An antibody Fv against a YkgJ family cysteine cluster protein

The starting design was an antibody Fv that sat against a YkgJ family cysteine cluster protein mainly through its heavy-chain loops. All structures and outcomes here were computed, not measured, and real binding may differ.

Target sequence: MEVVLDCLKIKCHKCCEETEMQLSKSDIKRIEKLGYKADEFSEVKDGVRVLKNVDGKCFFLKDGKCSIYESRPFGCRLYPVVWDVERKRAVVHDFCPLASSVSKITLKKVERALKKHILSIFDEL

Starting design: VH: EVQLVESGGGLVQPGGSLRLSCAASGFRLDFEDMVWVRQAPGKGLEWVAFIMFFMGKKYYADTMKGRFTISRDNSKNTLYLQMNSLRAEDTAVYYCTRTSIDGDAYDVWGQGTLVTVSS VL: DIQMTQSPSSLSASVGDRVTITCSASSSIGPVYWYQQKPGKSPKPWIYRTDNLASGVPSRFSGSGSGTDFTLTISSLQPEDFATYYCQHNYAGQMTFGQGTKVEIK

In silico complex, binder last:
Amino acid sequence: MEVVLDCLKIKCHKCCEETEMQLSKSDIKRIEKLGYKADEFSEVKDGVRVLKNVDGKCFFLKDGKCSIYESRPFGCRLYPVVWDVERKRAVVHDFCPLASSVSKITLKKVERALKKHILSIFDEL
Amino acid sequence: EVQLVESGGGLVQPGGSLRLSCAASGFRLDFEDMVWVRQAPGKGLEWVAFIMFFMGKKYYADTMKGRFTISRDNSKNTLYLQMNSLRAEDTAVYYCTRTSIDGDAYDVWGQGTLVTVSS
Amino acid sequence: DIQMTQSPSSLSASVGDRVTITCSASSSIGPVYWYQQKPGKSPKPWIYRTDNLASGVPSRFSGSGSGTDFTLTISSLQPEDFATYYCQHNYAGQMTFGQGTKVEIK
């Protein structure tokens, strides 16, 4: 399940700049199967494992592209759809230059999976 | 009620430093995108810095990059702007503001705090 | 970078007049935001996402536009509408403001 955007067509990688995307255990295992060690690409912050940055960019951002695109963390697959903790729902993050292209149908389609993912990381919402 | 209160402004010499604070109440500031905006006397509004909800990614206007640092302390629900190497053109009222992560909620603005950079 | 140009820079009008403020972007943009600012006060959110009134904003205000051209309209100017109005758009966390339009009551 993923949100499909034309980020490569407009050469946008803003979501991969200085990102600390939260990782589930499933995300970590999937990336480790590619040959990486967890401490290479991630670190623990406030009890949650997050992606590392190198020189202000995601560890996997190479030449303006995600080097592990097919194995991306689940949060990266759904971005710009994010979980709004205060409103307890999925919303489209206005920060993304392509936010307006995300339909309400897409947002409703991914909401349940996103909630389940966030609960798997934080244990509560 | 939702409220933002800036403090820490004052008179400082060129080359000096100040840290501005923005105390938030009525919401958790790490759940929202937070921004510093400034307004020089008699001038318009100018964006200074942005910090992203949760992940804390930071972005700066080009003229502030390397001199200013936005940060937050979630335990105190307080946003900061560390200003170094201050110049006369940094004289302004500094506002903190909240922007909803989805862009549908209107901004919440503080009252502002005045920074004067003068010999 | 996108530039936002407001027109006029200032205006003077009588109570009851219809007032229109324009905001033109250097290229096509998404929704715009409008702020009202009175002297010595912080900006107040006024219109969000082009045509939605913020809480407490009188119905005599309206917003419209798309692409490069946006407007704020006051259908019947009142004395309390004296202020400077700013348009603004967001791009990846960056806020870009128009230069402002000062509205004065004759």

Binder residues are marked HC (heavy chain) or LC (light chain), and numbering runs sequentially along each chain. In CDR-H2, HC Phe50, Met52, Phe53 and Phe54 covered a largely nonpolar target surface of Val82, Val85, His93 and Phe95, while HC Lys57 and Tyr59 hydrogen-bonded to the backbone of target Glu17. CDR-H3 lay against target Asp84, Val91 and Asp94, and CDR-L3 reached target Lys14, Phe95 and Pro97.

The first round tried HC p.Gly56Ala, at a CDR-H2 glycine with no steady target contact. The predicted binding outlook was strongly negative, and the starting design was kept. The variant could not be placed on the target with confidence. Contacts did not explain this, but glycine permits backbone angles that alanine resists, and the loop may have needed them.

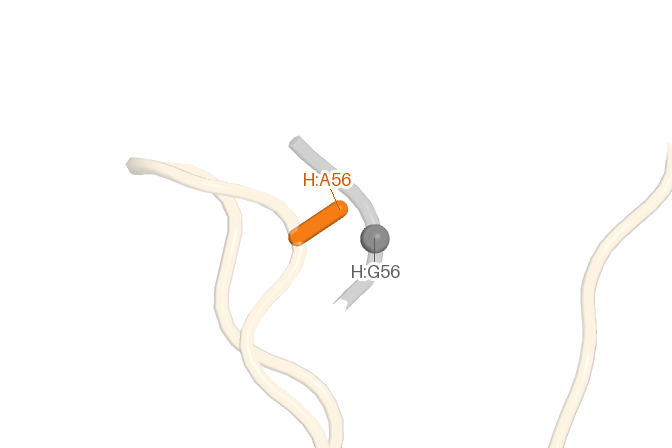
HC p.Gly56Ala is laid onto the earlier pose, with the old side chain gray and the new one orange; target residues, blue in close-ups, are too distant to appear. These views use one predicted model apiece and draw its polar contacts as dashes; some don't hold up in repeat predictions, and the text doesn't count them.

Round two brought HC p.Thr99Tyr/p.Asp102Ser into CDR-H3. HC Thr99 had no steady partner, and HC Asp102 rested on target Val91. With the pair introduced, predicted affinity rose, and this became the best design so far. The pose shifted: HC Tyr99 hydrogen-bonded to target Asp94, and HC Ser102 to target Asp84 and, through a backbone contact, Arg87. A longer reach and the removal of an acid near target Asp84 could each have helped, but their shares could not be separated.

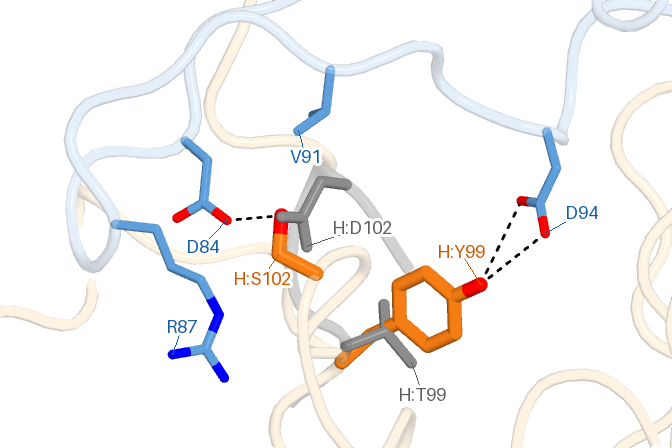
HC p.Thr99Tyr/p.Asp102Ser is shown with target Asp84, Arg87, Val91 and Asp94, the old binder laid onto the new pose.

Round three tested HC p.Asp33Gly in CDR-H1, where the aspartate hydrogen-bonded to target His93. The variant looked like a far worse binder in the prediction and was dropped. No reliable pose emerged. Glycine removed the hydrogen bond and may also have loosened the loop or left a cavity.

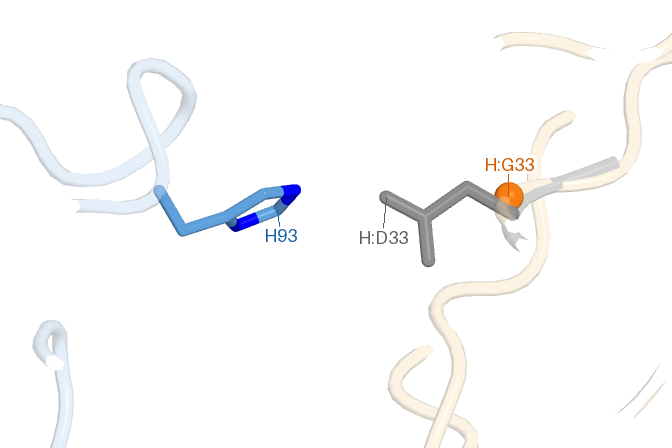
HC p.Asp33Gly is shown with target His93.

Round four combined HC p.Asp33Leu/p.Ile101Lys, replacing that same aspartate and a CDR-H3 isoleucine nestled against target Val91 and His93. The computed binding outlook was strongly negative, so neither was kept. The pose was again uncertain. Leucine, like glycine, lacks a polar side chain, and lysine may have put a charge into a snug, largely nonpolar site; either could have been responsible.

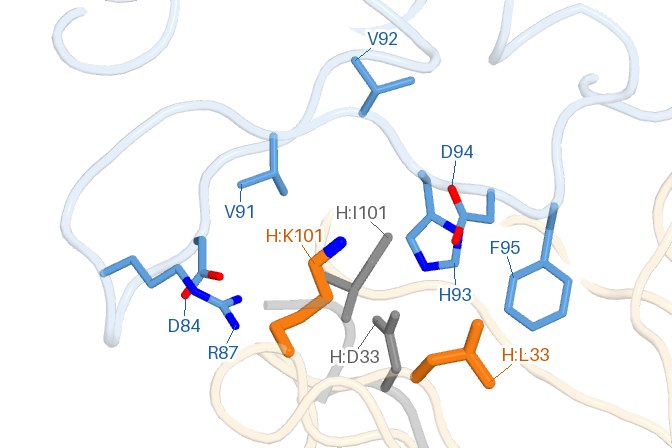
HC p.Asp33Leu/p.Ile101Lys is shown with target residues including Asp84, Val91, His93 and Phe95.

Round five paired HC p.Gly103Asp/LC p.Tyr33Gln, whose old residues only grazed target Arg87 and Asp94, respectively. With both introduced, predicted affinity held about steady, and the best design so far stayed. HC Asp103 formed a salt bridge with target Arg87, while LC Gln33 found no lasting partner. The gain may have been offset, since HC Asp104 came near the like-charged target Asp94 and CDR-H2 lost some contacts.

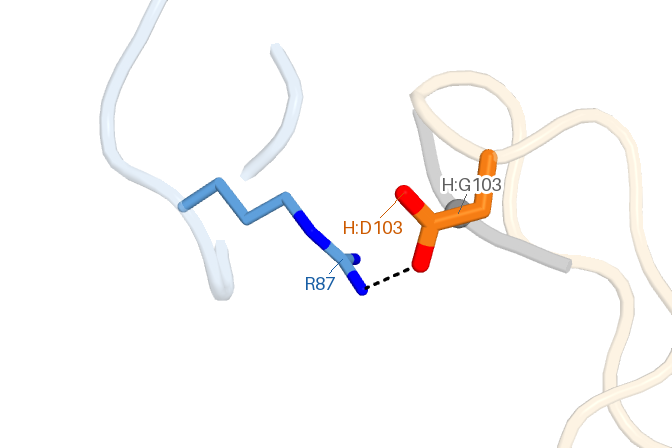
HC p.Gly103Asp is shown with target Arg87.

Round six tried HC p.Lys58Val, at a CDR-H2 lysine that lay against target Glu18 and shared a backbone hydrogen bond with it. The variant was predicted to bind less well than the best design so far and was set aside. Valine kept both contacts, although a salt bridge elsewhere, from HC Arg28 to target Glu124, disappeared. Local contacts gave no explanation; perhaps the positive charge had suited this glutamate-rich target loop.

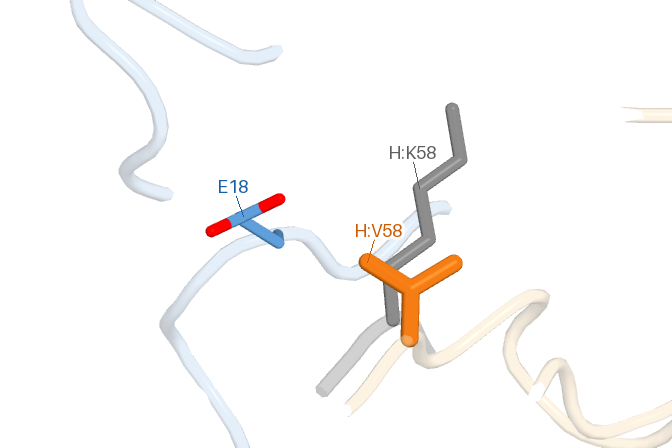
HC p.Lys58Val is shown with target Glu18.

Round seven introduced HC p.Met55Asn/p.Ile101Val. The CDR-H2 methionine was tucked against target Cys15, Met21 and Tyr79, with backbone-mediated hydrogen bonds along target Thr19 to Gln22; the isoleucine touched target Val91 and His93. The modelled binding outlook was strongly negative, and the pair was discarded. No convincing pose was found. Both substitutions shortened nonpolar side chains, and asparagine added polarity, so poorer filling of either site was plausible.

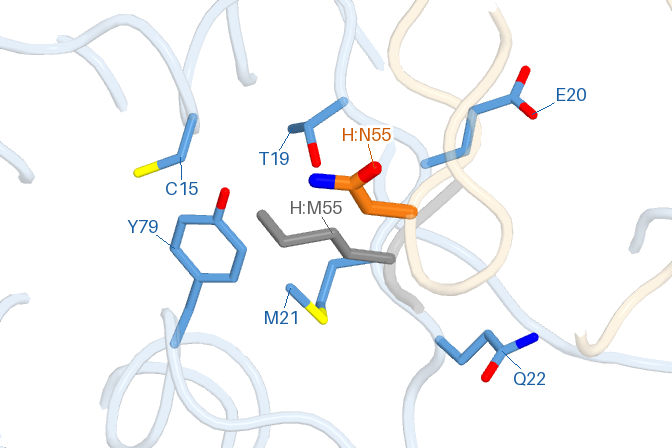
HC p.Met55Asn is shown with target Cys15, Thr19, Glu20, Met21, Gln22 and Tyr79.

Round eight tested LC p.Gly93Phe in CDR-L3, where the glycine just brushed target Phe95. With it introduced, predicted affinity rose, making this the best design so far. The new ring settled against target Lys14, Tyr79 and Phe95, and its backbone hydrogen-bonded to that of target Phe95. It probably filled an unused space lined with aromatic rings. HC Asp33 lost its bond to target His93, suggesting that this bond alone did not explain round three.

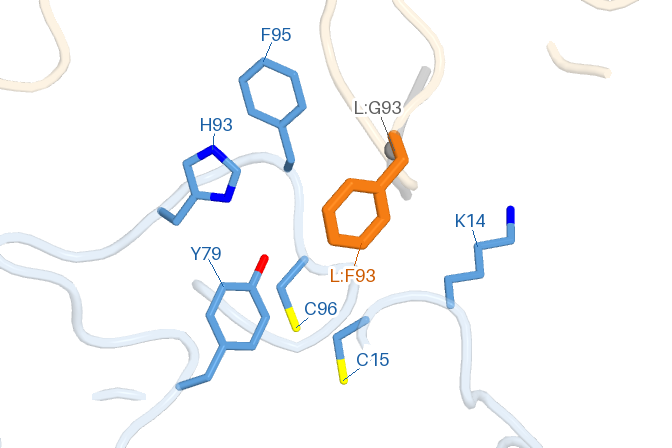
LC p.Gly93Phe is shown with target Lys14, Cys15, Tyr79, His93, Phe95 and Cys96.

Round nine tried LC p.Tyr91Arg nearby, at a tyrosine resting on target Pro97. The variant looked like a much poorer binder in the model and went no further. Arginine still touched target Pro97 and even hydrogen-bonded to its backbone, so the contacts did not account for the drop. Aromatic rings stack well on proline, and a flexible, charged chain may have been a poor replacement.

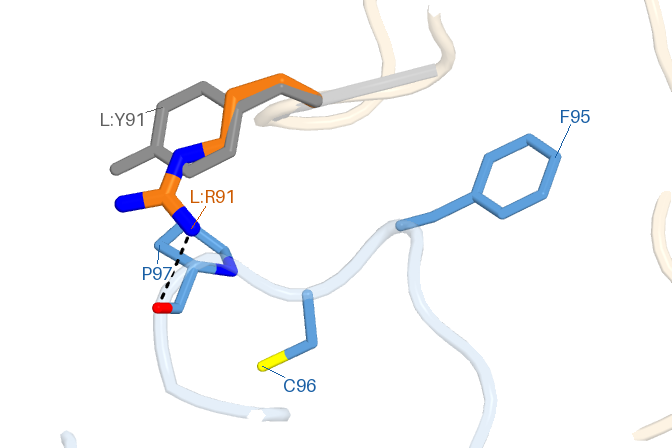
LC p.Tyr91Arg is shown with target Phe95, Cys96 and Pro97.

Round ten made HC p.Asp30Arg, at a CDR-H1 aspartate without a steady target partner. The predicted binding outlook was positive, and the variant became the best design so far. HC Arg30 formed a salt bridge with target Glu124, lay against target Phe122 and hydrogen-bonded to the backbone of target Asp46. HC Arg28 and Glu32 also gained salt bridges, to target Glu86 and Arg87. A long cation probably suited this acidic patch better than a short anion.

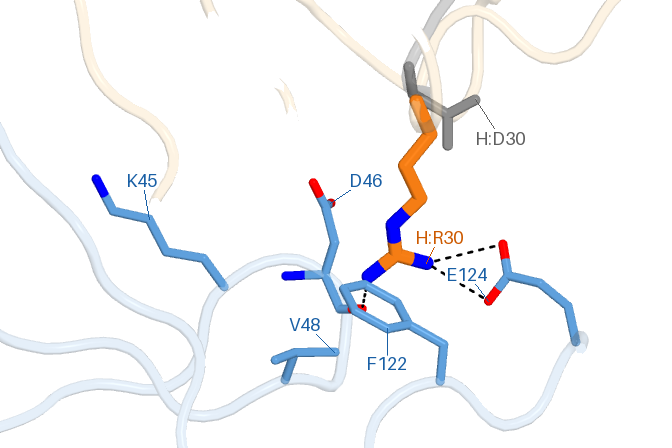
HC p.Asp30Arg is shown with target Lys45, Asp46, Val48, Phe122 and Glu124.

Round eleven tested HC p.Phe31Tyr next door, where the ring contacted target Val85, Phe122, Glu124 and Leu125. With the hydroxyl introduced, computed affinity was about unchanged, and phenylalanine stayed. Tyrosine preserved the packing and added a hydrogen bond to target Glu124. Such a bond may gain little because it replaces bonds to water.

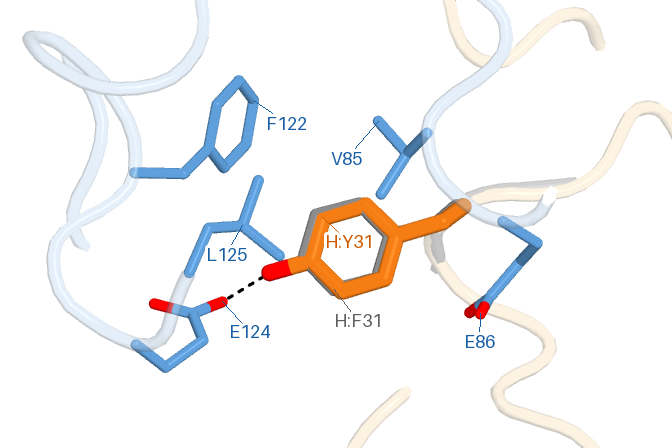
HC p.Phe31Tyr is shown with target Val85, Glu86, Phe122, Glu124 and Leu125.

Round twelve combined HC p.Arg30Leu/p.Lys57His. The arginine engaged target Asp46, Phe122 and Glu124, and the CDR-H2 lysine hydrogen-bonded to the backbone of target Lys14 and Glu17. The variant was predicted to be a weaker binder than the best design so far and was not kept. HC Leu30 made no stable contact, while HC His57 bonded instead to target Thr19 and the Cys15 backbone. Losing the arginine's contacts was a plausible cause, though histidine may have contributed.

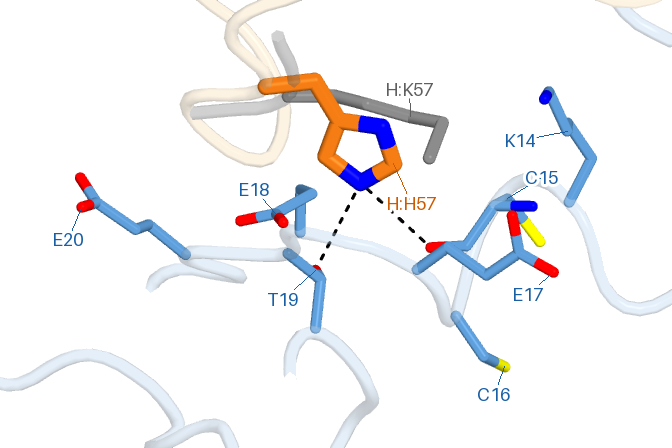
HC p.Lys57His is shown with the target stretch from Lys14 to Glu20.

Round thirteen tried HC p.Arg98Tyr at the base of CDR-H3, where the arginine sat near the like-charged target Arg87. The modelled binding outlook was negative, so arginine remained. Tyrosine removed the apparent repulsion but made no consistent target contact, and CDR-H2 lost its hold on target Glu18, Thr19 and Leu114. Arginine here often braces CDR-H3, which may have mattered more than the nearby charge.

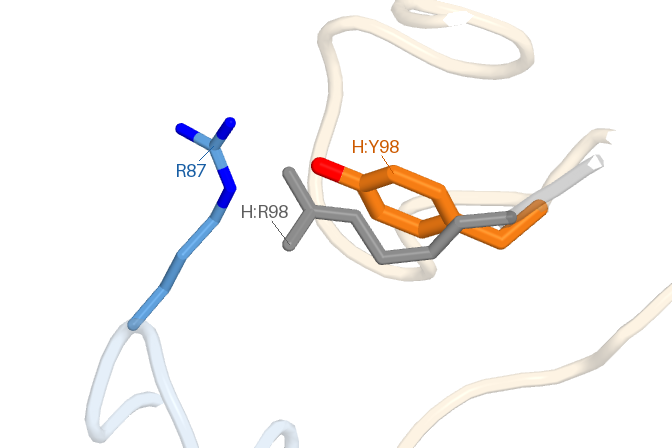
HC p.Arg98Tyr is shown with target Arg87.

Round fourteen tested HC p.Ser102Trp, at a serine that by then hydrogen-bonded to target Asp84 and Arg89 and touched target Val91. With tryptophan introduced, predicted affinity fell, and serine was retained. The ring lay against target Arg87, Arg89 and Val91, but the hydrogen bonds were gone. A small, neutral hydroxyl seemed to suit this site better than bulk or the original acid.

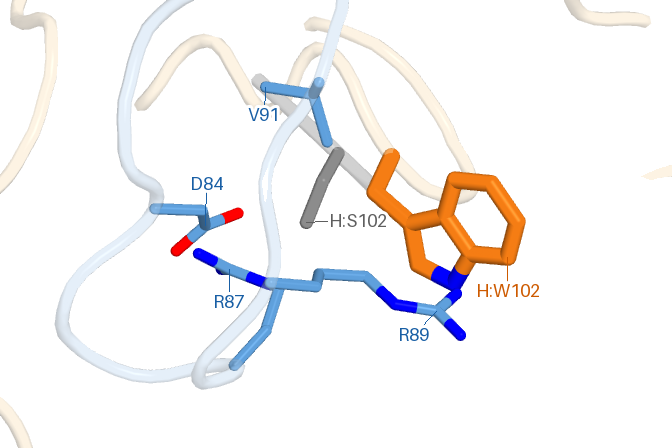
HC p.Ser102Trp is shown with target Asp84, Arg87, Arg89 and Val91.

Round fifteen made LC p.Ile29Val, at a CDR-L1 residue with no regular target contact. The variant looked like neither a better nor a worse binder in the prediction and was not adopted. Valine also stayed clear of the target, and so small a trim probably left the loop undisturbed.

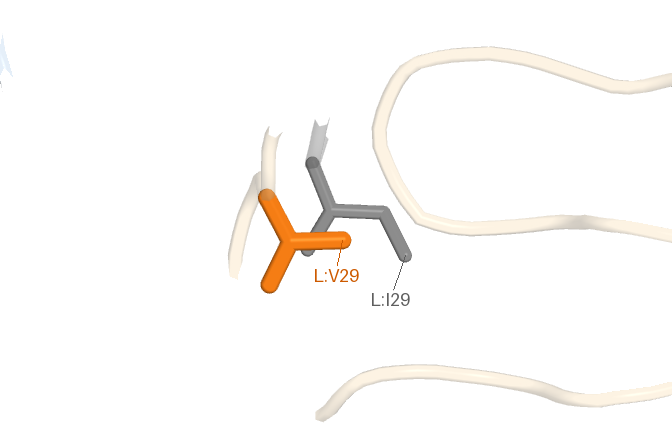
LC p.Ile29Val is shown with no target residue close enough to draw.

Round sixteen paired HC p.Arg30Lys/p.Ser100Lys. The arginine contacted target Asp46, Phe122 and Glu124, and the CDR-H3 serine hydrogen-bonded to target Arg87. The predicted binding outlook was negative, and both were left out. HC Lys30 kept only the salt bridge to target Glu124. HC Lys100 paired with target Glu86, while HC Arg28 and Glu32 lost their salt bridges. Charge alone may not have replaced arginine's flat, multiply bonding tip, or HC Lys100 may have upset the neighboring pairs.

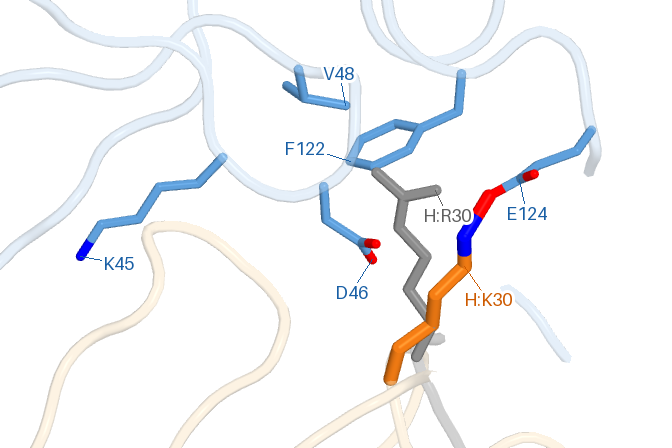
HC p.Arg30Lys is shown with target Lys45, Asp46, Val48, Phe122 and Glu124.

The best design overall came from round ten and carried HC p.Asp30Arg/p.Thr99Tyr/p.Asp102Ser with LC p.Gly93Phe. It was predicted to bind far better than the starting design, with a confidently modelled interface.

Final design: VH: EVQLVESGGGLVQPGGSLRLSCAASGFRLRFEDMVWVRQAPGKGLEWVAFIMFFMGKKYYADTMKGRFTISRDNSKNTLYLQMNSLRAEDTAVYYCTRYSISGDAYDVWGQGTLVTVSS VL: DIQMTQSPSSLSASVGDRVTITCSASSSIGPVYWYQQKPGKSPKPWIYRTDNLASGVPSRFSGSGSGTDFTLTISSLQPEDFATYYCQHNYAFQMTFGQGTKVEIK

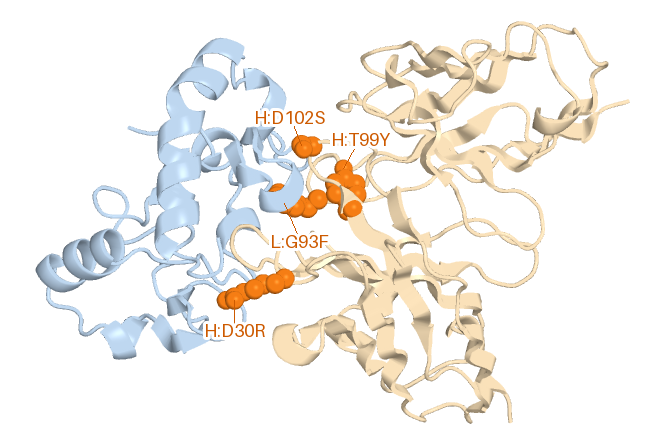
The whole final complex is shown with the target pale blue, the binder pale orange and the side chains that differ from the start as orange spheres.

The predictions favored a nonpolar center with well-matched polar residues around it. Aromatic rings at LC 93 and LC 91 suited target Phe95 and Pro97, with HC Tyr99 also ending up against target Phe95. HC Phe54, Met55 and Ile101 covered nonpolar sites around target Leu114, Met21 and Val91, although none was tested alone. Either phenylalanine or tyrosine served at HC 31. Among polar positions, the predictions favored arginine at HC 30 for target Asp46, Phe122 and Glu124, and a small hydroxyl at HC 102 for target Asp84 and Arg89.

They also favored keeping HC Asp33, Gly56, Lys58 and Arg98, whose value was not clear from their contacts. The changes to avoid were bulk at HC 102, arginine at LC 91 and, less certainly, shorter or more polar side chains at HC 55 and HC 101. An extra hydrogen bond or salt bridge did not by itself ensure better predicted binding.